The starting design is an antibody Fv modelled against a DUF2288 domain-containing protein from a Cellvibrionales bacterium.

Target: MNDNMLDNIYEQTSKIAWRELARFFAGGKVLLVDNSLNLVEVAAAVSSDSTKVVSQWVGANQLAAVSDEQALDWHQKDEHLWAVVTAPWVLVQLIKKQ

Starting design: VH: QVQLQESGAELVRPGASVKLSCKASGYDFLVYFHNWVKQRPGQGLEWIGNIYAVDAETNYNQKFKDKATLTVDKSSNTAYIQLSSPTSEDSAVYYCTRGTQRTRYWGQGTTLTVSA VL: DIQLTQSPALMSASPGEKVTMTCSASSSRSIMYWYQQKPRSSPKPWIYLALQSQSGVPARFSGSGSGTSYSLTISSMEAEDAATYYCQQQVDSKITFGGGTKLELK

Binder residues carry H: (heavy chain) or L: (light chain), and unprefixed residues are the target's. Numbering runs sequentially along each chain, not by an antibody convention. Every structure and binding outcome here is computed, not measured.

The heavy chain covers the target's Arg23 to Gly28 stretch. H:Val31, H:Tyr32 and H:Thr100 pack on Phe25, while H:Phe33 and H:Tyr52 lie against Ala26. H:Asp55 and H:Glu57 form salt bridges with Arg23, and H:Arg98 forms one with Asp68. In the light chain, L:Ile31 meets Trp89 and CDR-L2 rests on the helix bearing Val58.

Each round makes replacements in the parent, the best design so far.

## Round 1

Q: Would the H:E57Q + L:Y48F variant bind better or worse than the parent?

A: Much worse, by prediction. In the parent, H:Glu57 in CDR-H2 pairs with Arg23, and framework L:Tyr48 grazes Ala65. The variant has no reliable pose. Neutral glutamine cannot form a salt bridge, which is a plausible cause, but the lost tyrosine hydroxyl may matter too. The parent stays.

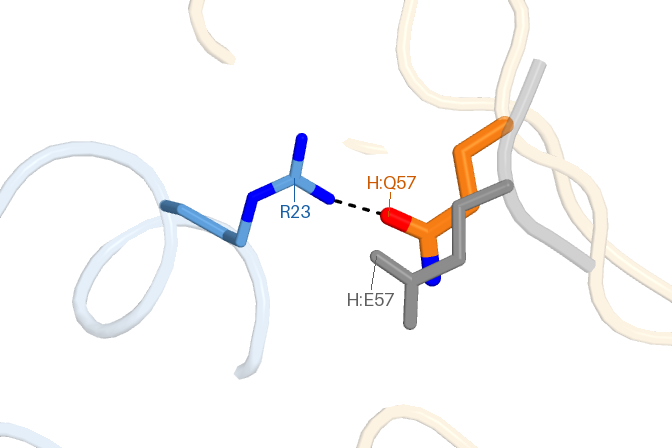
H:E57Q beside Arg23, with the old side chain gray, the new one orange and the target blue. Here and below, any dashes link polar atoms that lie close in one sampled model; some don't hold up in repeat predictions, and the text doesn't count them.

## Round 2

Q: Can I order L:S30T without worrying about losing binding?

A: Going by the prediction, yes: binding should improve. L:Ser30 in CDR-L1 only brushes Trp89, and threonine makes no consistent target contact, so the contacts do not explain the gain. The branched side chain may steady the loop. This variant becomes the parent.

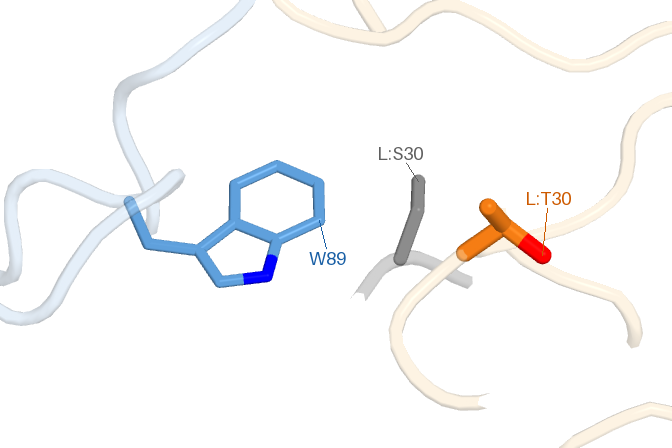
L:S30T near Trp89.

## Round 3

Q: Predict the direction in which H:F33L + L:R29K shifts affinity.

A: Sharply downward in the model. H:Phe33 in CDR-H1 packs on Ala26 and Gly27, while L:Arg29 in CDR-L1 skims Asp49, Ala87, Pro88 and Trp89. No dependable complex emerges. Branched leucine may cover that flat patch poorly, though the two replacements cannot be separated. Neither is kept.

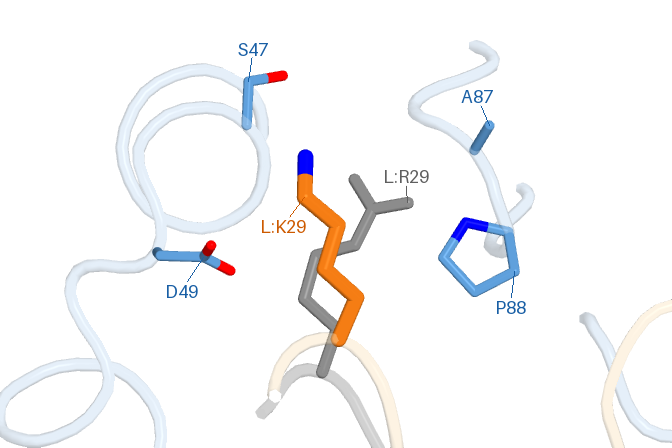
L:R29K with Ser47, Asp49, Ala87 and Pro88.

## Round 4

Q: What's the binding verdict on H:Q101N + L:V91D?

A: Favorable: stronger predicted binding. H:Gln101 in CDR-H3 hydrogen-bonds to the Gly28 backbone. The shorter asparagine bonds to the backbones of both Gly28 and Val30, giving up packing on Leu31 but keeping Ala65. L:91 in CDR-L3 has no lasting target contact as valine or aspartate, but its neighbor L:Asp92 gains a salt bridge with Lys29. Either replacement could be responsible, and both enter the parent.

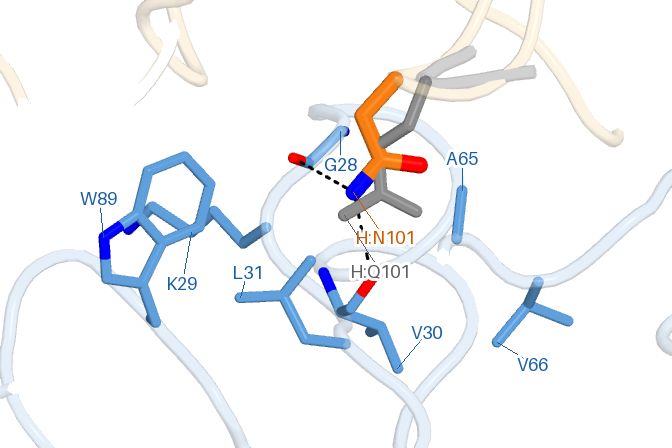
H:Q101N among Gly28, Val30, Leu31 and Ala65.

## Round 5

Q: Evaluate the effect of H:F33Q + L:S28D on affinity.

A: Predicted affinity falls steeply. Glutamine at H:33 holds Ala26 but loses Gly27. In CDR-L1, L:Ser28 lightly touches Asp49, whereas aspartate makes no stable contact. The pose shifts, and H:Tyr32 stops packing on Asp68. A polar group on a nonpolar patch and repulsion between two aspartates are both possible causes. The parent stands.

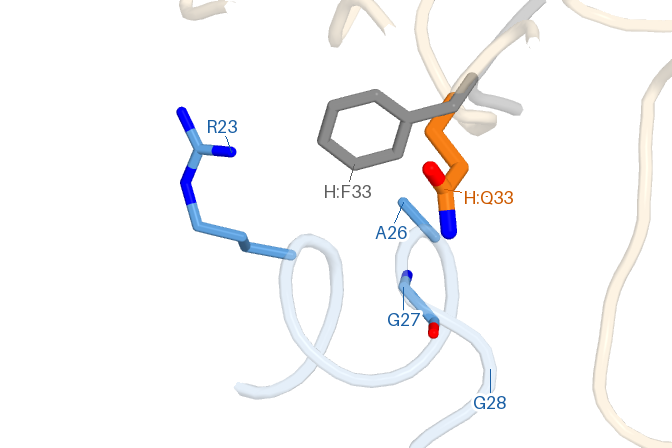
H:F33Q beside Ala26 and Gly27.

## Round 6

Q: Tell me whether H:Y32L + L:S28W affects binding.

A: It seems to: modelled binding weakens greatly. H:Tyr32 in CDR-H1 packs on Phe25 and Asp68 and hydrogen-bonds to the latter, and L:Ser28 sits at the edge of Asp49. The variant cannot be placed with confidence. Leucine lacks both ring and hydroxyl, and tryptophan may crowd a site that held a small residue. Both are dropped.

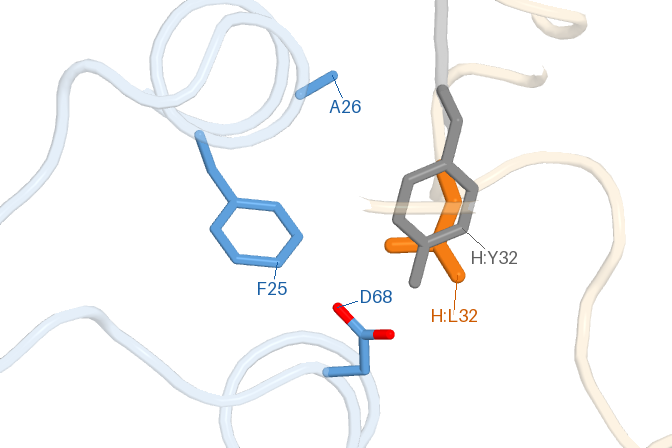
H:Y32L with Phe25, Ala26 and Asp68.

## Round 7

Q: Would H:N101Q + H:R102T + L:D92E bind better or worse than the parent?

A: Far worse, the model suggests. Glutamine at H:101 keeps the Val30 backbone bond but not the one to Gly28. H:Arg102 in CDR-H3 packs on Ala65 and Ser67, a reach that threonine lacks. Glutamate at L:92 loses the Lys29 salt bridge. H:Thr100 also leaves Phe25, and framework L:Ser66 leaves Thr51. With losses so widespread, no single replacement can be blamed, and none is kept.

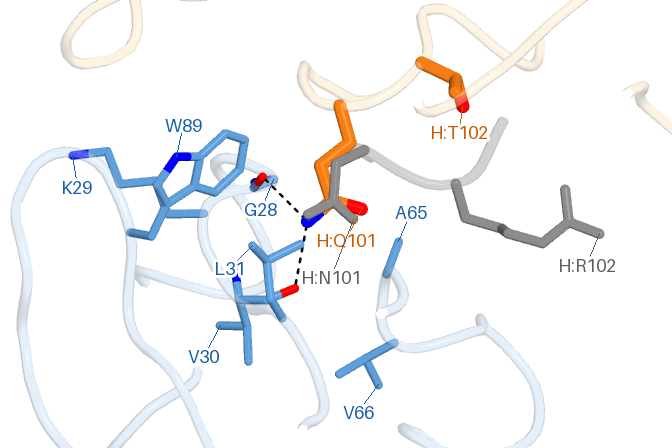
H:N101Q + H:R102T near Gly28, Val30 and Ala65.

## Round 8

Q: Can I order H:V31F + H:Y32F + L:I31Q without losing binding?

A: Probably: predicted binding holds steady. Phenylalanine at H:31 in CDR-H1 gives up valine's packing on Phe25 and only grazes Ala26 and His75. H:Phe32 stays on Phe25 but loses Asp68. In CDR-L1, L:Gln31 packs on Trp89 as isoleucine does and adds a hydrogen bond to the Gly28 backbone. Gains may offset losses, but the tyrosine hydroxyl looks dispensable in this combination. The parent is unchanged.

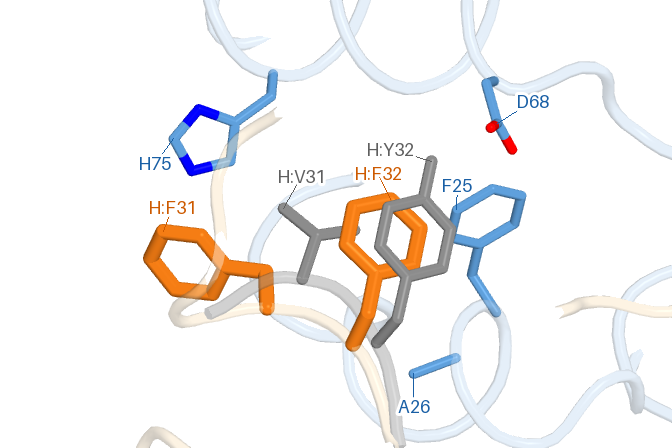
H:V31F + H:Y32F with Phe25, Ala26, Asp68 and His75.

## Round 9

Q: Predict the direction in which L:Q52E shifts affinity.

A: Downward; affinity likely drops a long way. L:Gln52 in CDR-L2 hydrogen-bonds to Asn61 and the Val58 backbone, while glutamate hardly reaches either. L:Leu49 also loses Ala65, and a backbone bond gained between H:Phe33 and Ala26 does not compensate. Glutamate is similar in size to glutamine but is negative and cannot donate a hydrogen bond, which probably explains the drop. Glutamine stays.

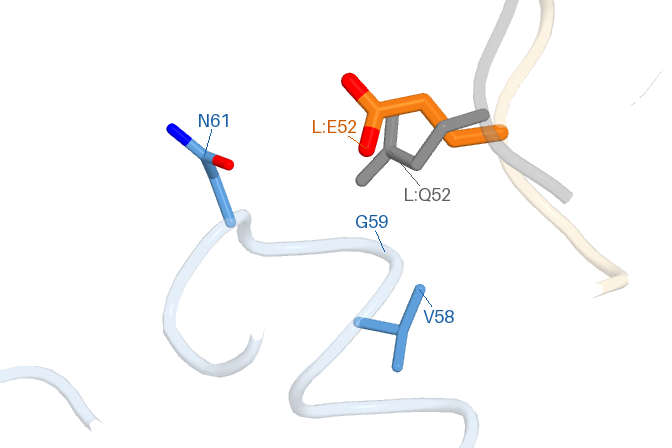
L:Q52E beside Val58, Gly59 and Asn61.

## Round 10

Q: What's the binding verdict on H:Y52F + H:N101D + L:I31V?

A: Unfavorable: much weaker predicted binding. In the parent, H:Tyr52 in CDR-H2 packs on Arg23 and Ala26, H:Asn101 bonds to the Gly28 and Val30 backbones, and L:Ile31 packs on Trp89. The variant finds no convincing pose. Aspartate cannot donate to backbone carbonyls as asparagine can, but the missing hydroxyl or the smaller valine could also contribute. All are discarded.

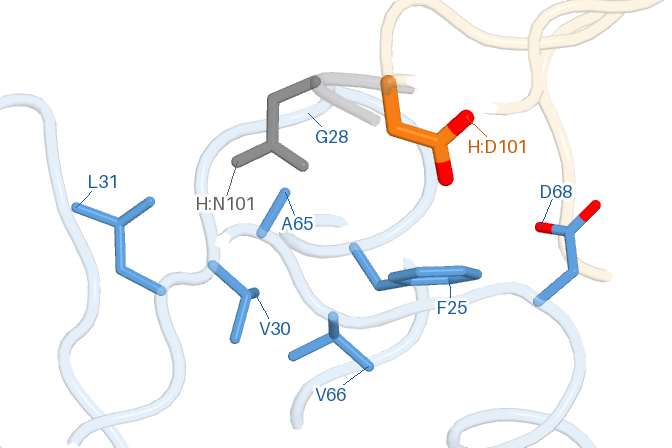
H:N101D among Gly28, Val30, Ala65 and Asp68.

## Round 11

Q: Evaluate the effect of H:F33D on affinity.

A: Computed affinity decreases sharply. The ring that covers Ala26 and Gly27 gives way to a short, charged side chain, and no trustworthy pose remains. This lone replacement shows that the position itself is sensitive, probably because the patch needs nonpolar cover and offers a carboxylate little in return for shedding water. Phenylalanine stays.

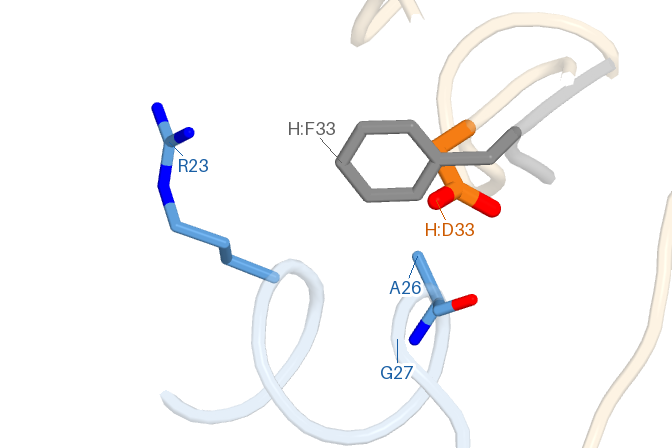
H:F33D with Arg23, Ala26 and Gly27.

## Round 12

Q: Tell me whether H:R102M + L:D92L affects binding.

A: It appears to: predicted binding is far weaker. The parent's H:Arg102 lies on Ala65 and Ser67, and its L:Asp92 pairs with Lys29. With both charges turned into hydrophobic groups, the model yields no credible complex. As in round 7, the two positions change together, so their shares are unresolved. The parent remains.

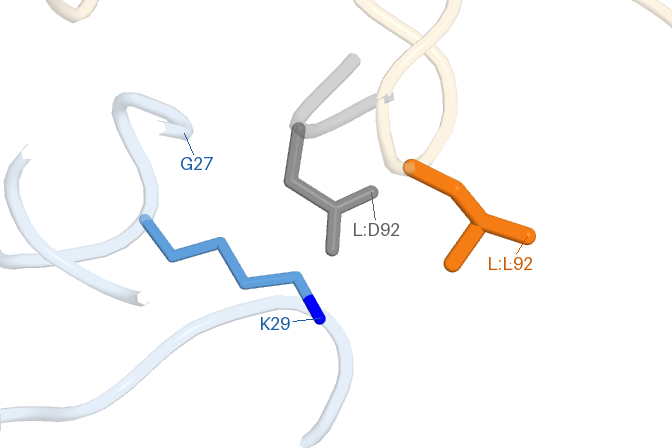
L:D92L near Gly27 and Lys29, with the variant laid onto the parent's pose.

## Round 13

Q: Would H:F33M + L:D92E bind better or worse than the parent?

A: Neither; the prediction is about the same. Methionine packs on both Ala26 and Gly27, as phenylalanine does. H:33 therefore seems to need nonpolar reach more than aromaticity, and flexible methionine may fit where leucine might not. L:Glu92 trades the Lys29 salt bridge for faint contact with Lys29 and Pro88, at no evident cost. The parent is retained.

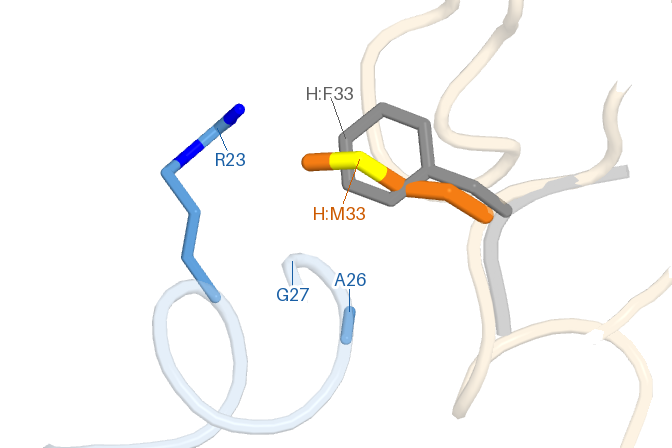
H:F33M with Arg23, Ala26 and Gly27.

## Round 14

Q: Can I order L:I31F + L:Q52K + L:I95L without worrying about losing binding?

A: Yes, binding is expected to improve. L:Ile31 packs only on Trp89, while phenylalanine also reaches the target's Leu31, Val54 and Val58. L:Lys52 gives up the Val58 backbone bond, but packs on that residue and still hydrogen-bonds to Asn61. L:95 in CDR-L3 has no steady target contact before or after, and H:Asn101 loses Ala65. Filling the hydrophobic cluster is the most appealing explanation, though it is not isolated. All three join the parent.

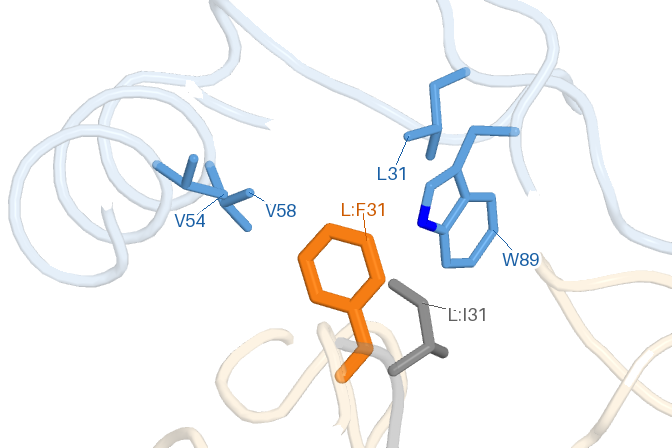
L:I31F among the target's Leu31, Val54, Val58 and Trp89.

## Round 15

Q: Predict the direction in which H:T100S + L:Y48P shifts affinity.

A: Downward, and by a wide predicted margin. H:Thr100 in CDR-H3 packs on Phe25, whereas serine bonds to the Ala26 backbone and touches Gly27. Proline at L:48 loses tyrosine's slight contact with Ala65. Next door, L:Leu49 comes off Ala64 and Ala65, and L:Thr30 loses a hydrogen bond it makes to Trp89 in the parent. Proline may distort the approach to CDR-L2, and the missing threonine methyl may add to the cost. Neither is kept.

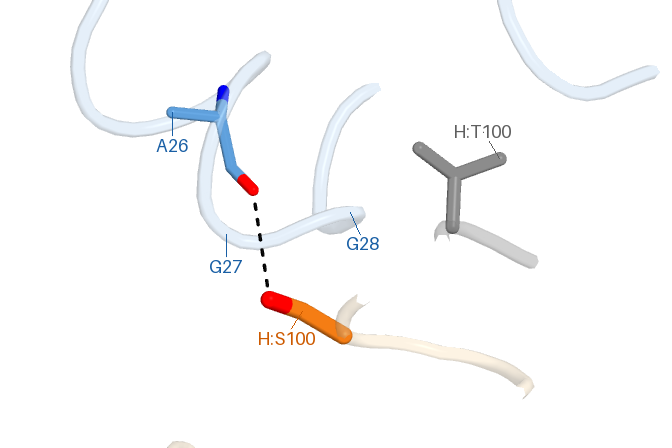
H:T100S beside Ala26, Gly27 and Gly28, with the parent laid onto the variant's pose.

## Round 16

Q: What's the binding verdict on L:D92S?

A: Indifferent: no real change is predicted. The salt bridge with Lys29 dwindles to a glancing contact, so it apparently contributes little, perhaps because water competes for both charges. This points toward the heavy-chain replacements in rounds 7 and 12, although leucine at L:92 could carry its own penalty. The parent stays.

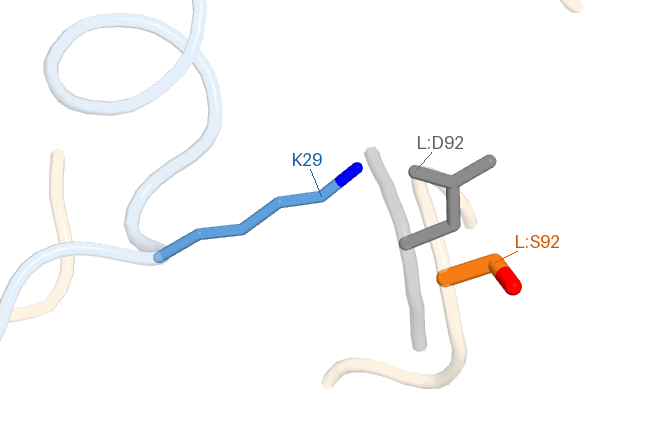
L:D92S beside Lys29.

## The final design

The best design is the round 14 variant, predicted to bind far better than the start and with a confidently modelled interface. It carries H:Q101N + L:S30T + L:I31F + L:Q52K + L:V91D + L:I95L.

Final design: VH: QVQLQESGAELVRPGASVKLSCKASGYDFLVYFHNWVKQRPGQGLEWIGNIYAVDAETNYNQKFKDKATLTVDKSSNTAYIQLSSPTSEDSAVYYCTRGTNRTRYWGQGTTLTVSA VL: DIQLTQSPALMSASPGEKVTMTCSASSSRTFMYWYQQKPRSSPKPWIYLALKSQSGVPARFSGSGSGTSYSLTISSMEAEDAATYYCQQQDDSKLTFGGGTKLELK

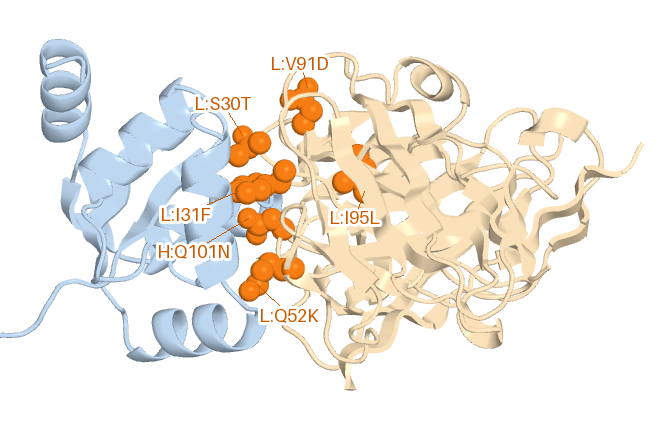
The whole final complex, with the target pale blue, the binder pale orange and side chains that differ from the start as orange spheres.

## What the target wants

The predictions favor nonpolar cover in two places. Ala26 and Gly27 take phenylalanine or methionine at H:33, beside an aromatic H:32 and H:Thr100 on Phe25. The cluster of Leu31, Val54, Val58 and Trp89 accommodates phenylalanine at L:31, with L:Leu49 and L:Leu51 also packing on Val58.

Among polar contacts, they favor asparagine at H:101 for the Gly28 and Val30 backbones, and a hydrogen-bond donor such as glutamine or lysine at L:52 for Asn61. Threonine is preferred to serine at L:30. The best design retains H:Asp55 and H:Glu57 against Arg23, H:Arg98 against Asp68, and H:Arg102 across Ala65 and Ser67, though none is tested alone. The Lys29 salt bridge looks optional.

The clearest things to avoid are aspartate at H:33 and glutamate at L:52, each of which alone causes a large predicted loss. Leucine or glutamine at H:33, leucine at H:32, aspartate at H:101, and the replacements tried at H:57, H:102, L:28 and L:48 also call for caution, though they fare badly only in combinations that leave the cause uncertain.